Client: The target is Fe2+ transport system protein A from Bacteroidota.

Target sequence: MAPVYDTLDNLQFGETAVIESVGNDDMSLRLLDMGCVPGEAVILEKIAPLGDPIAIQVSGSLLSMRLAEASTVRIRRTLN

Starting minibinder: MSKKERIAELIYEYIDFIGGEELKEEFKKVGEPTIENFRAYLEKVQKEGIHKFYFTGDAVDAIIESLKKIENQ

Backbone model:
């Protein structure tokens, strides 16, 4: 049994992934309202000059979030 | 490079992160690239929504905190 998962803050520039789950706290609920919902495809589009925040493309929009927020979002990379 | 010049350079890099050339021209109308002017601009962008680019409130705070850390070094 190997409980390996990735989180959104580990996505590499230009990589695409699918959101697996988001947490339950107020921060995670704001992410859900902004389009970070399970099943959505995401792309890491940009990283800020000092490394935080990041910008992802999701649901047709760019969303900037802190790395701490991104770490609460589980993803599955889309290989190929 | 002075702290003022470094902060100005970073502000323009953050603008490029947000949306690039169109936003750069809009920000220039606000005034000089100071932290105070940039915070006001980011709050405007967040409230009004520009180029389908959205910020969490924590993301704006992260940007301003980083710039203030540089200023205080």
């Amino acid at each position: 049994m190997a409980p390996v998962y990735d989180t959104l803050d580990n996505l590499q520039f230009g990589e695409t992934a699918v959101i697996e789950s988001v947490g339950n706290d107020d921060m995670s609920l704001r992410l859900l309202d902004m389009g970070c919902v399970p099943g959505e495809a995401v792309i890491l589009e940009k990283i800020a000059p000092l490394g935080d925040p990041i910008a992802i493309q999701v649901s047709g929009s760019l969303l900037s979030m802190r790395l701490a927020e991104a770490s609460t979002v589980r993803i599955r990379r889309t290989l190929n | 490079m002075s702290k003022k010049e470094r902060i100005a350079e970073l502000i323009y890099e953050y603008i490029d992160f947000i949306g690039g050339e169109e936003l750069k021209e809009e920000f220039k109308k606000v005034g000089e690239p100071t932290i105070e002017n940039f915070r006001a601009y980011l709050e405007k962008v967040q409230k009004e929504g520009i180029h389908k680019f959205y910020f969490t409130g924590d993301a704006v705070d992260a940007i301003i905190e980083s710039l203030k850390k540089i200023e205080n070094q």

Consultant: All structures here are predicted, and effects on binding are computed from them rather than measured.

Client: What happens with Val45 to Ile, in the binder's third helix?

Consultant: It performs about as well in silico as the starting design, which remains our baseline. Neither side chain keeps a steady contact with the target, so the extra carbon probably has little chance to matter.

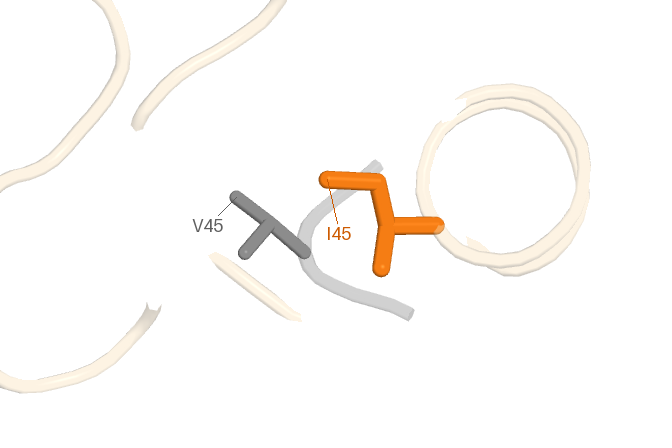
Val45 to Ile, with the old side chain gray and the new one orange; target residues, blue in close-ups, are too distant to appear here. Each close-up shows one of several predicted models, with close polar atoms joined by dashes; only those that persist from model to model count as bonds in the text.

Client: And Phe17 to Leu, in the first helix?

Consultant: That variant underperforms. Phenylalanine lies against the target's Lys46, Ile47, Ala48, Pro53, Ile54, Ala55 and Ser64, with a backbone hydrogen bond to Lys46. With leucine, the binder cannot be placed reliably, so its contacts are unknown. A smaller, branched side chain may be unable to cover the surface that the ring spans.

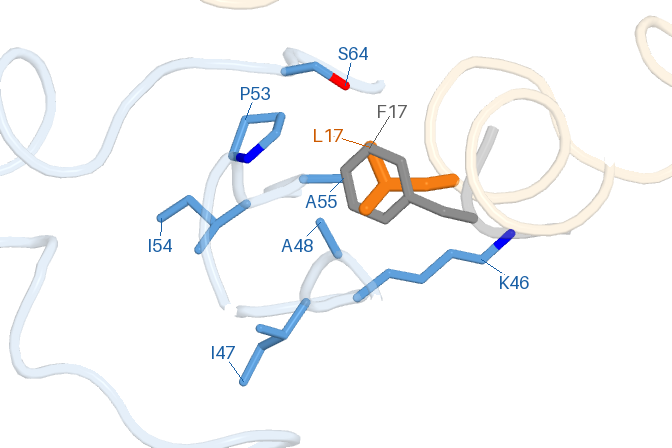
Phe17 to Leu, with target residues including Lys46, Pro53, Ile54 and Ser64.

Client: How does Asp58 to Val fare, in the fourth helix?

Consultant: It comes out level with the baseline, so aspartate stays. Both residues touch the target's Arg66 and Glu69. Valine removes a negative charge close to Glu69, but any relief may be offset by losing the attraction to positive Arg66.

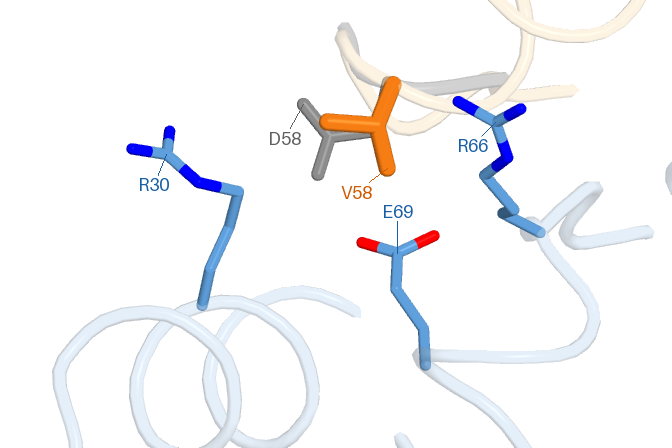
Asp58 to Val, beside the target's Arg30, Arg66 and Glu69.

Client: What about Ala62 to Leu, in the same helix?

Consultant: This variant outperforms the starting design in silico and becomes the baseline. Alanine reaches only the target's Arg66, whereas leucine also meets Asp52 and Pro53. The binder's Glu65 loses its salt bridge to Arg66, which suggests that broader coverage of these loops is worth more than that charge pair.

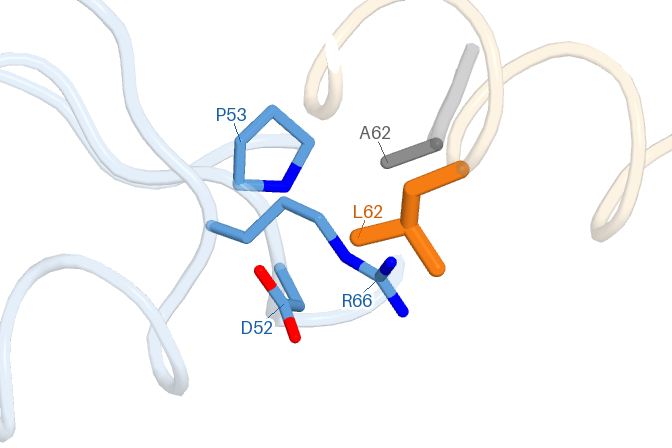
Ala62 to Leu, with the target's Asp52, Pro53 and Arg66.

Client: What does Leu10 to Phe do, in the first helix?

Consultant: It underperforms the new baseline. Leucine rests against the target's Leu50, while phenylalanine finds no lasting contact. The binder's Glu13 and Phe53 also lose touch with target Pro49 and Ser64, respectively, although its Asp16 gains a backbone hydrogen bond to target Lys46. The bulkier ring may shift how the helix sits.

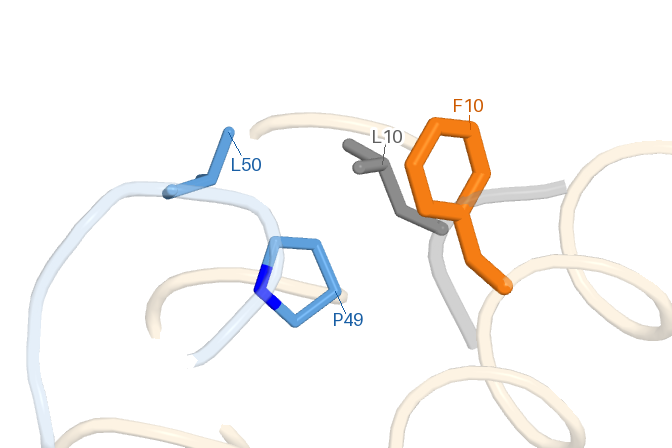
Leu10 to Phe, near the target's Pro49 and Leu50.

Client: And Tyr54 to Thr, in the binder's strand?

Consultant: The prediction is that it underperforms. The backbone hydrogen bonds pairing this strand with the target's Leu62 and Ser64 survive, as does contact with target Met34. However, threonine touches target Leu63 in place of Ser61, and the binder's Lys52 loses Ser61 too. Strand pairing alone apparently does not account for what this position contributes.

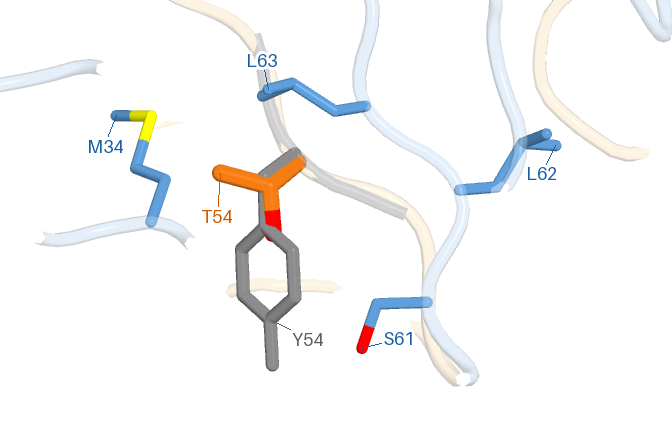
Tyr54 to Thr, alongside the target's Met34, Ser61, Leu62 and Leu63.

Client: How about Thr56 to Ser, in the loop after that strand?

Consultant: There is no appreciable change, and threonine is kept. Serine preserves the backbone pairing with the target's Ser64 and the hydrogen bond to Glu69, while giving up packing against Met65 and Glu69. That suggests the shared backbone and hydroxyl matter more than threonine's methyl group.

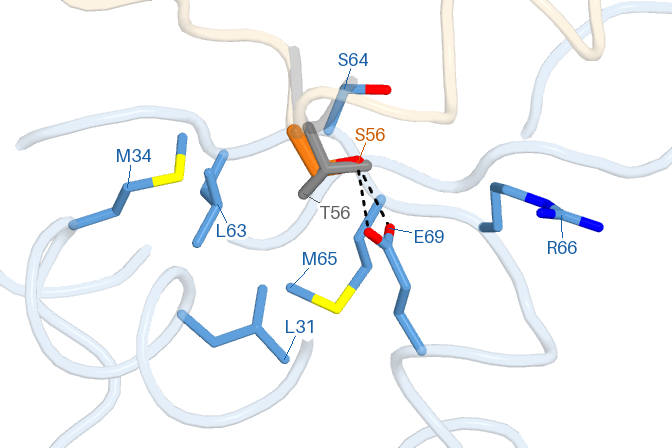
Thr56 to Ser, among target residues including Ser64, Met65 and Glu69.

Client: What comes of Ile18 to Thr, in the first helix?

Consultant: In silico, it underperforms. Either residue only grazes the target's Lys46, so the contacts do not explain the result. A smaller, more polar side chain might support the binder's own fold less well, but that is conjecture.

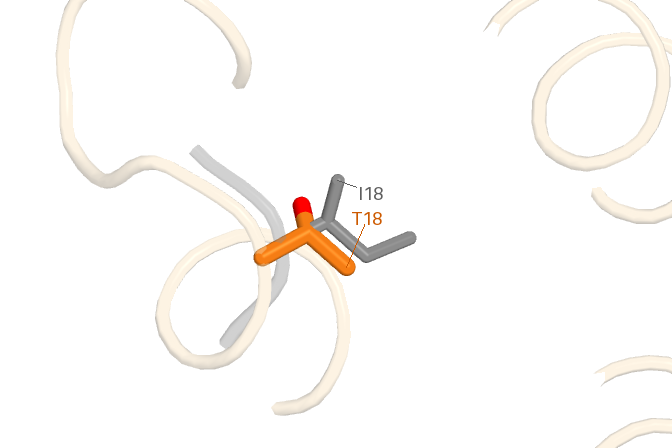
Ile18 to Thr, with no target residue near enough to be drawn.

Client: How does Tyr54 to Lys compare?

Consultant: It roughly matches the baseline, which keeps its tyrosine. Lysine maintains the strand pairing and the contact with target Ser61, and trades target Met34 for Leu63. Elsewhere, the binder's Asp16 gains a backbone hydrogen bond to target Lys46, while its Leu10, Lys52 and Phe53 lose some packing. Lysine's long carbon chain and polar tip may stand in for tyrosine in a way that short threonine cannot.

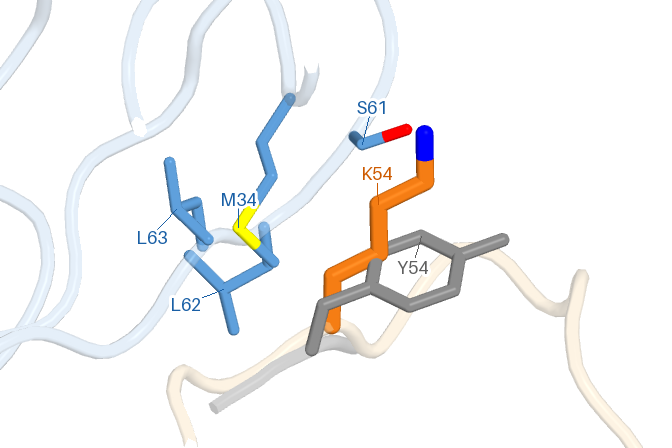
Tyr54 to Lys, with the target's Met34, Ser61, Leu62 and Leu63.

Client: And Tyr54 to Phe?

Consultant: Phenylalanine underperforms tyrosine. Removing the hydroxyl leaves the strand pairing and the contact with target Ser61 intact, but contact with target Met34 disappears. That cannot be the whole explanation, since lysine loses Met34 harmlessly and threonine keeps it yet does worse. A preference for length combined with a polar end would fit all three mutations.

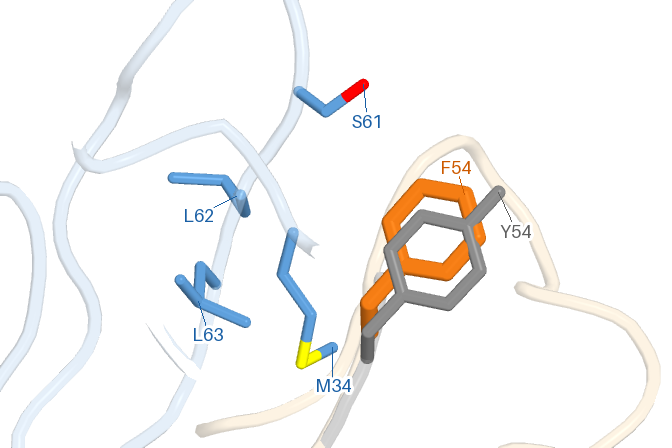
Tyr54 to Phe, beside the target's Met34, Ser61, Leu62 and Leu63.

Client: What is the result of Phe17 to Tyr?

Consultant: It outperforms the baseline in silico and is carried forward with Leu62. The ring keeps most of its contacts and adds the target's Pro49. New hydrogen bonds reach target Ser64 and the backbone of Ile54, and the binder's Ile18 gains a backbone hydrogen bond to target Lys46. The likely advantage is that the ring still fills the site while its hydroxyl finds polar partners, repaying the cost of leaving water.

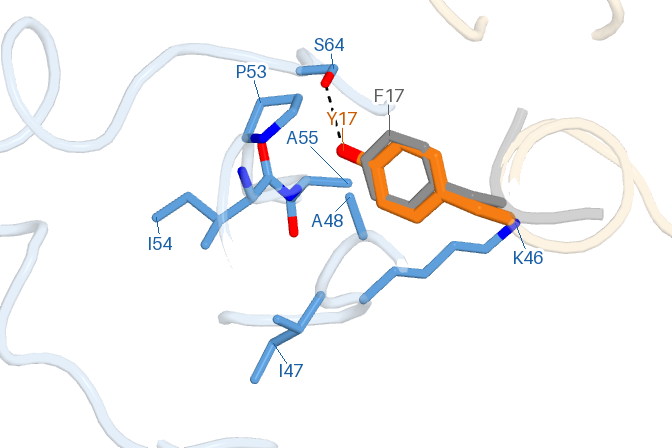
Phe17 to Tyr, among target residues including Lys46, Pro53, Ile54 and Ser64.

Client: What about Tyr14 to Trp, a helical turn away?

Consultant: This one underperforms by a wide margin. Tryptophan keeps tyrosine's contacts with the target's Ala48 and Pro49 and extends to Pro53. Meanwhile, the binder's Ala59 and Ile63 both lose Pro53, and its Leu10 loses target Leu50. The larger ring seems to gain its contact by crowding other parts of the binder off this loop.

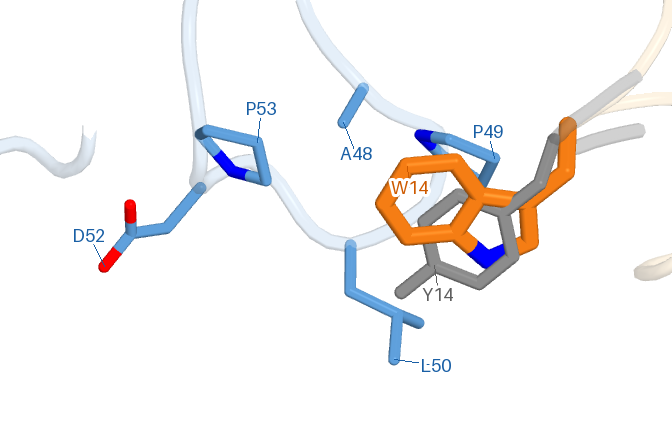
Tyr14 to Trp, with target residues including Ala48, Pro49, Leu50 and Pro53.

Client: How does Leu10 to Tyr turn out?

Consultant: It underperforms heavily in silico. Tyrosine still touches the target's Leu50. The binder's Ile18 loses its backbone hydrogen bond to target Lys46, and its Asp58 gains a salt bridge to target Arg66, changes that hardly explain so large a drop. Taken with the phenylalanine variant, it suggests that an aromatic ring fits this position poorly.

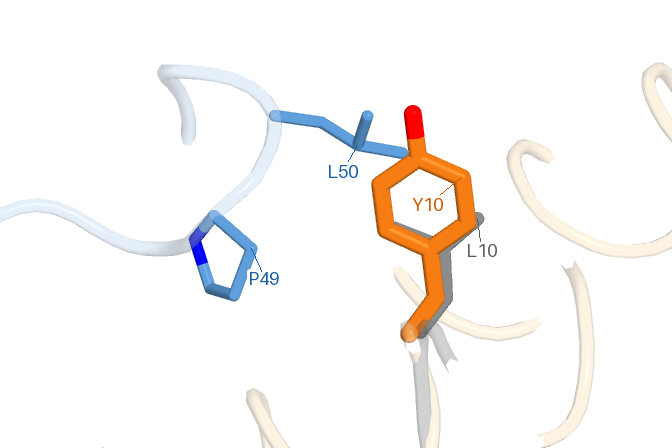
Leu10 to Tyr, near the target's Pro49 and Leu50.

Client: And Phe53 to Tyr, in the strand?

Consultant: The variant falls far below the baseline. Phenylalanine contacts the target's Leu62 and Ser64, but tyrosine retains only Leu62. The binder's Leu10 and Lys52 also lose packing and its Ile18 loses a hydrogen bond, though its Tyr17 picks up contact with target Ile54. Here the added hydroxyl finds no hydrogen bond to the target, so it may simply disturb a close nonpolar fit.

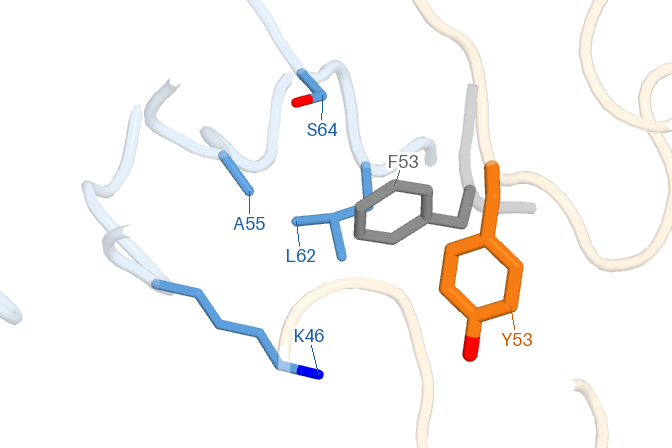
Phe53 to Tyr, with the target's Lys46, Ala55, Leu62 and Ser64.

Client: What does Phe53 to Leu give?

Consultant: Leucine underperforms too, though less severely. It still reaches the target's Leu62 and Ser64, but the binder's neighbouring Lys52 no longer rests against target Ser61. Being hydrophobic is apparently not enough, and the flat ring may help seat the strand.

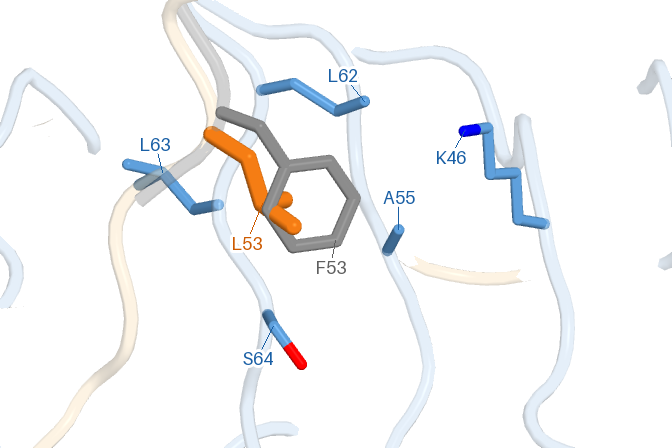
Phe53 to Leu, among target residues including Ala55, Leu62 and Ser64.

Client: How about Tyr14 to Gln?

Consultant: In silico it greatly underperforms. Glutamine leaves the target's Ala48 and Pro49 for Leu50. The binder's Tyr17 loses its hydrogen bonds to target Lys46 and Ser64, and its Leu10 loses Leu50. New contacts, including binder Leu67 with target Leu50 and a salt bridge from binder Asp58 to target Arg66, do not compensate. Aromatic rings sit well against proline, and given the tryptophan result, this loop seems to suit one of tyrosine's size.

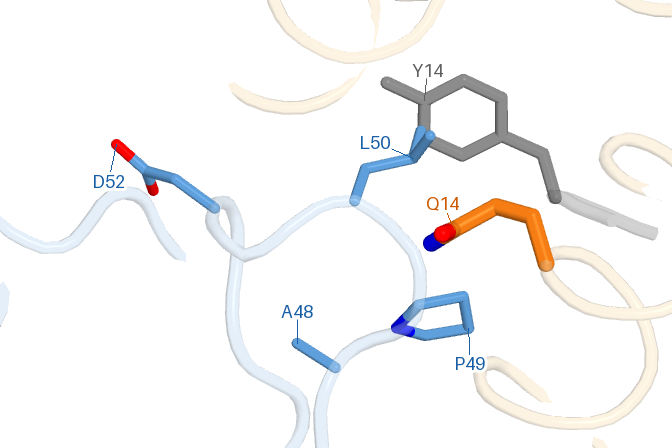
Tyr14 to Gln, beside the target's Ala48, Pro49, Leu50 and Asp52.

Client: What happens with Phe55 to Met, in the strand?

Consultant: Methionine outperforms phenylalanine and joins Tyr17 and Leu62 in the baseline. Both residues touch the target's Ser64, so the contacts offer no clear reason. Perhaps a flexible, unbranched side chain settles more easily here than a rigid ring.

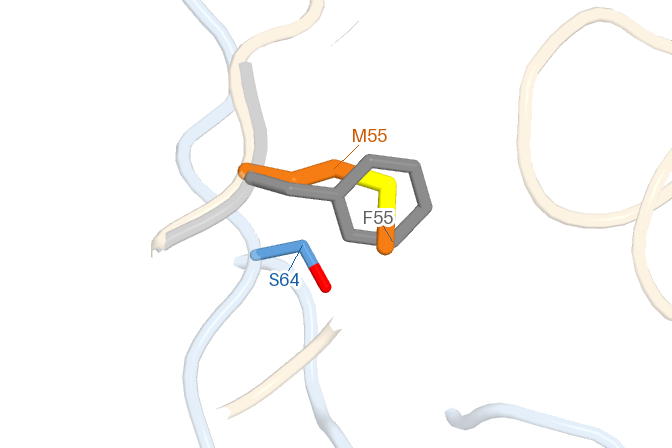
Phe55 to Met, next to the target's Ser64.

Client: And Glu13 to Gln, in the first helix?

Consultant: The two are on a par in silico, so glutamate remains. Each lies against the target's Pro49. As they are alike in shape, the negative charge appears to matter little.

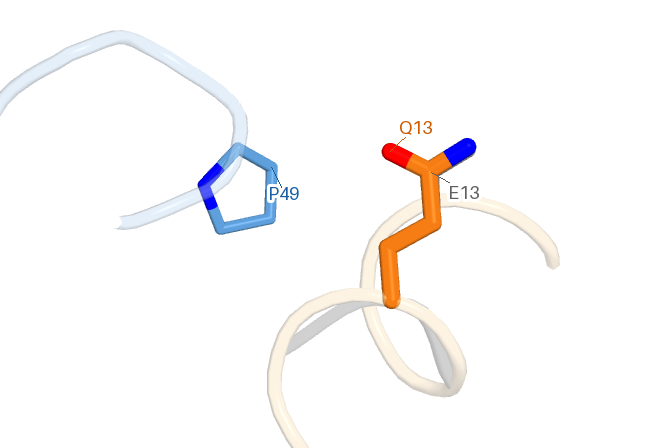
Glu13 to Gln, next to the target's Pro49.

Client: Which design is best overall?

Consultant: The one combining Ala62 to Leu, Phe17 to Tyr and Phe55 to Met. It far outperforms the starting design in silico, and its interface is predicted with confidence.

Final sequence: MSKKERIAELIYEYIDYIGGEELKEEFKKVGEPTIENFRAYLEKVQKEGIHKFYMTGDAVDLIIESLKKIENQ

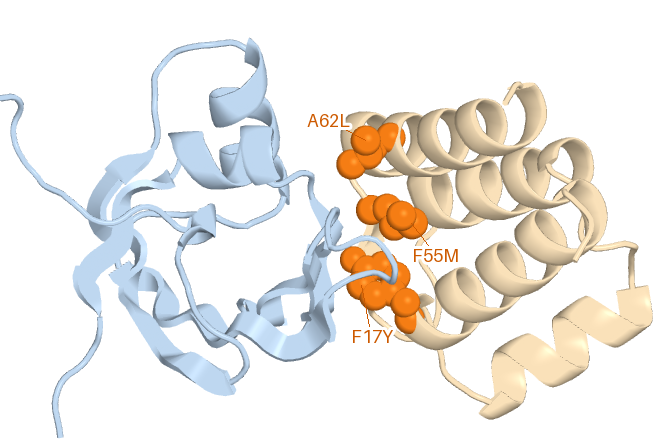
The final complex, with the target pale blue, the binder pale orange and the binder's changed side chains, Tyr17, Met55 and Leu62, as orange spheres.

Client: So what does this target want from a binder?

Consultant: The predictions favor a strand that pairs with the target's own, flanked by helices covering the loop from target Ala48 to Pro53. The backbones of binder residues 52, 54 and 56 supply the pairing, to target Leu62 and Ser64. Along that stretch of the binder, the preferred side chains are phenylalanine at 53, something long with a polar tip at 54, and methionine at 55. At 56, either threonine or serine offers a hydroxyl to target Glu69.

In the binder's first helix, they favor leucine at 10 against target Leu50, tyrosine at 14 against target Ala48 and Pro49, and tyrosine at 17, which combines broad packing with hydrogen bonds to target Ile54 and Ser64. In the fourth helix, the binder's Ala59 and Ile63 cover target Pro53, and leucine at 62 reaches target Asp52 and Arg66. The negative charges at binder positions 13 and 58 appear dispensable.

The choices to avoid in the binder, on these predictions, are aromatic rings at 10, tryptophan or glutamine at 14, leucine at 17, threonine at 18, tyrosine or leucine at 53, and threonine or phenylalanine at 54. Added bulk seems to help where it extends coverage without displacing neighbouring packing, and an added hydroxyl where it has a partner to bond with.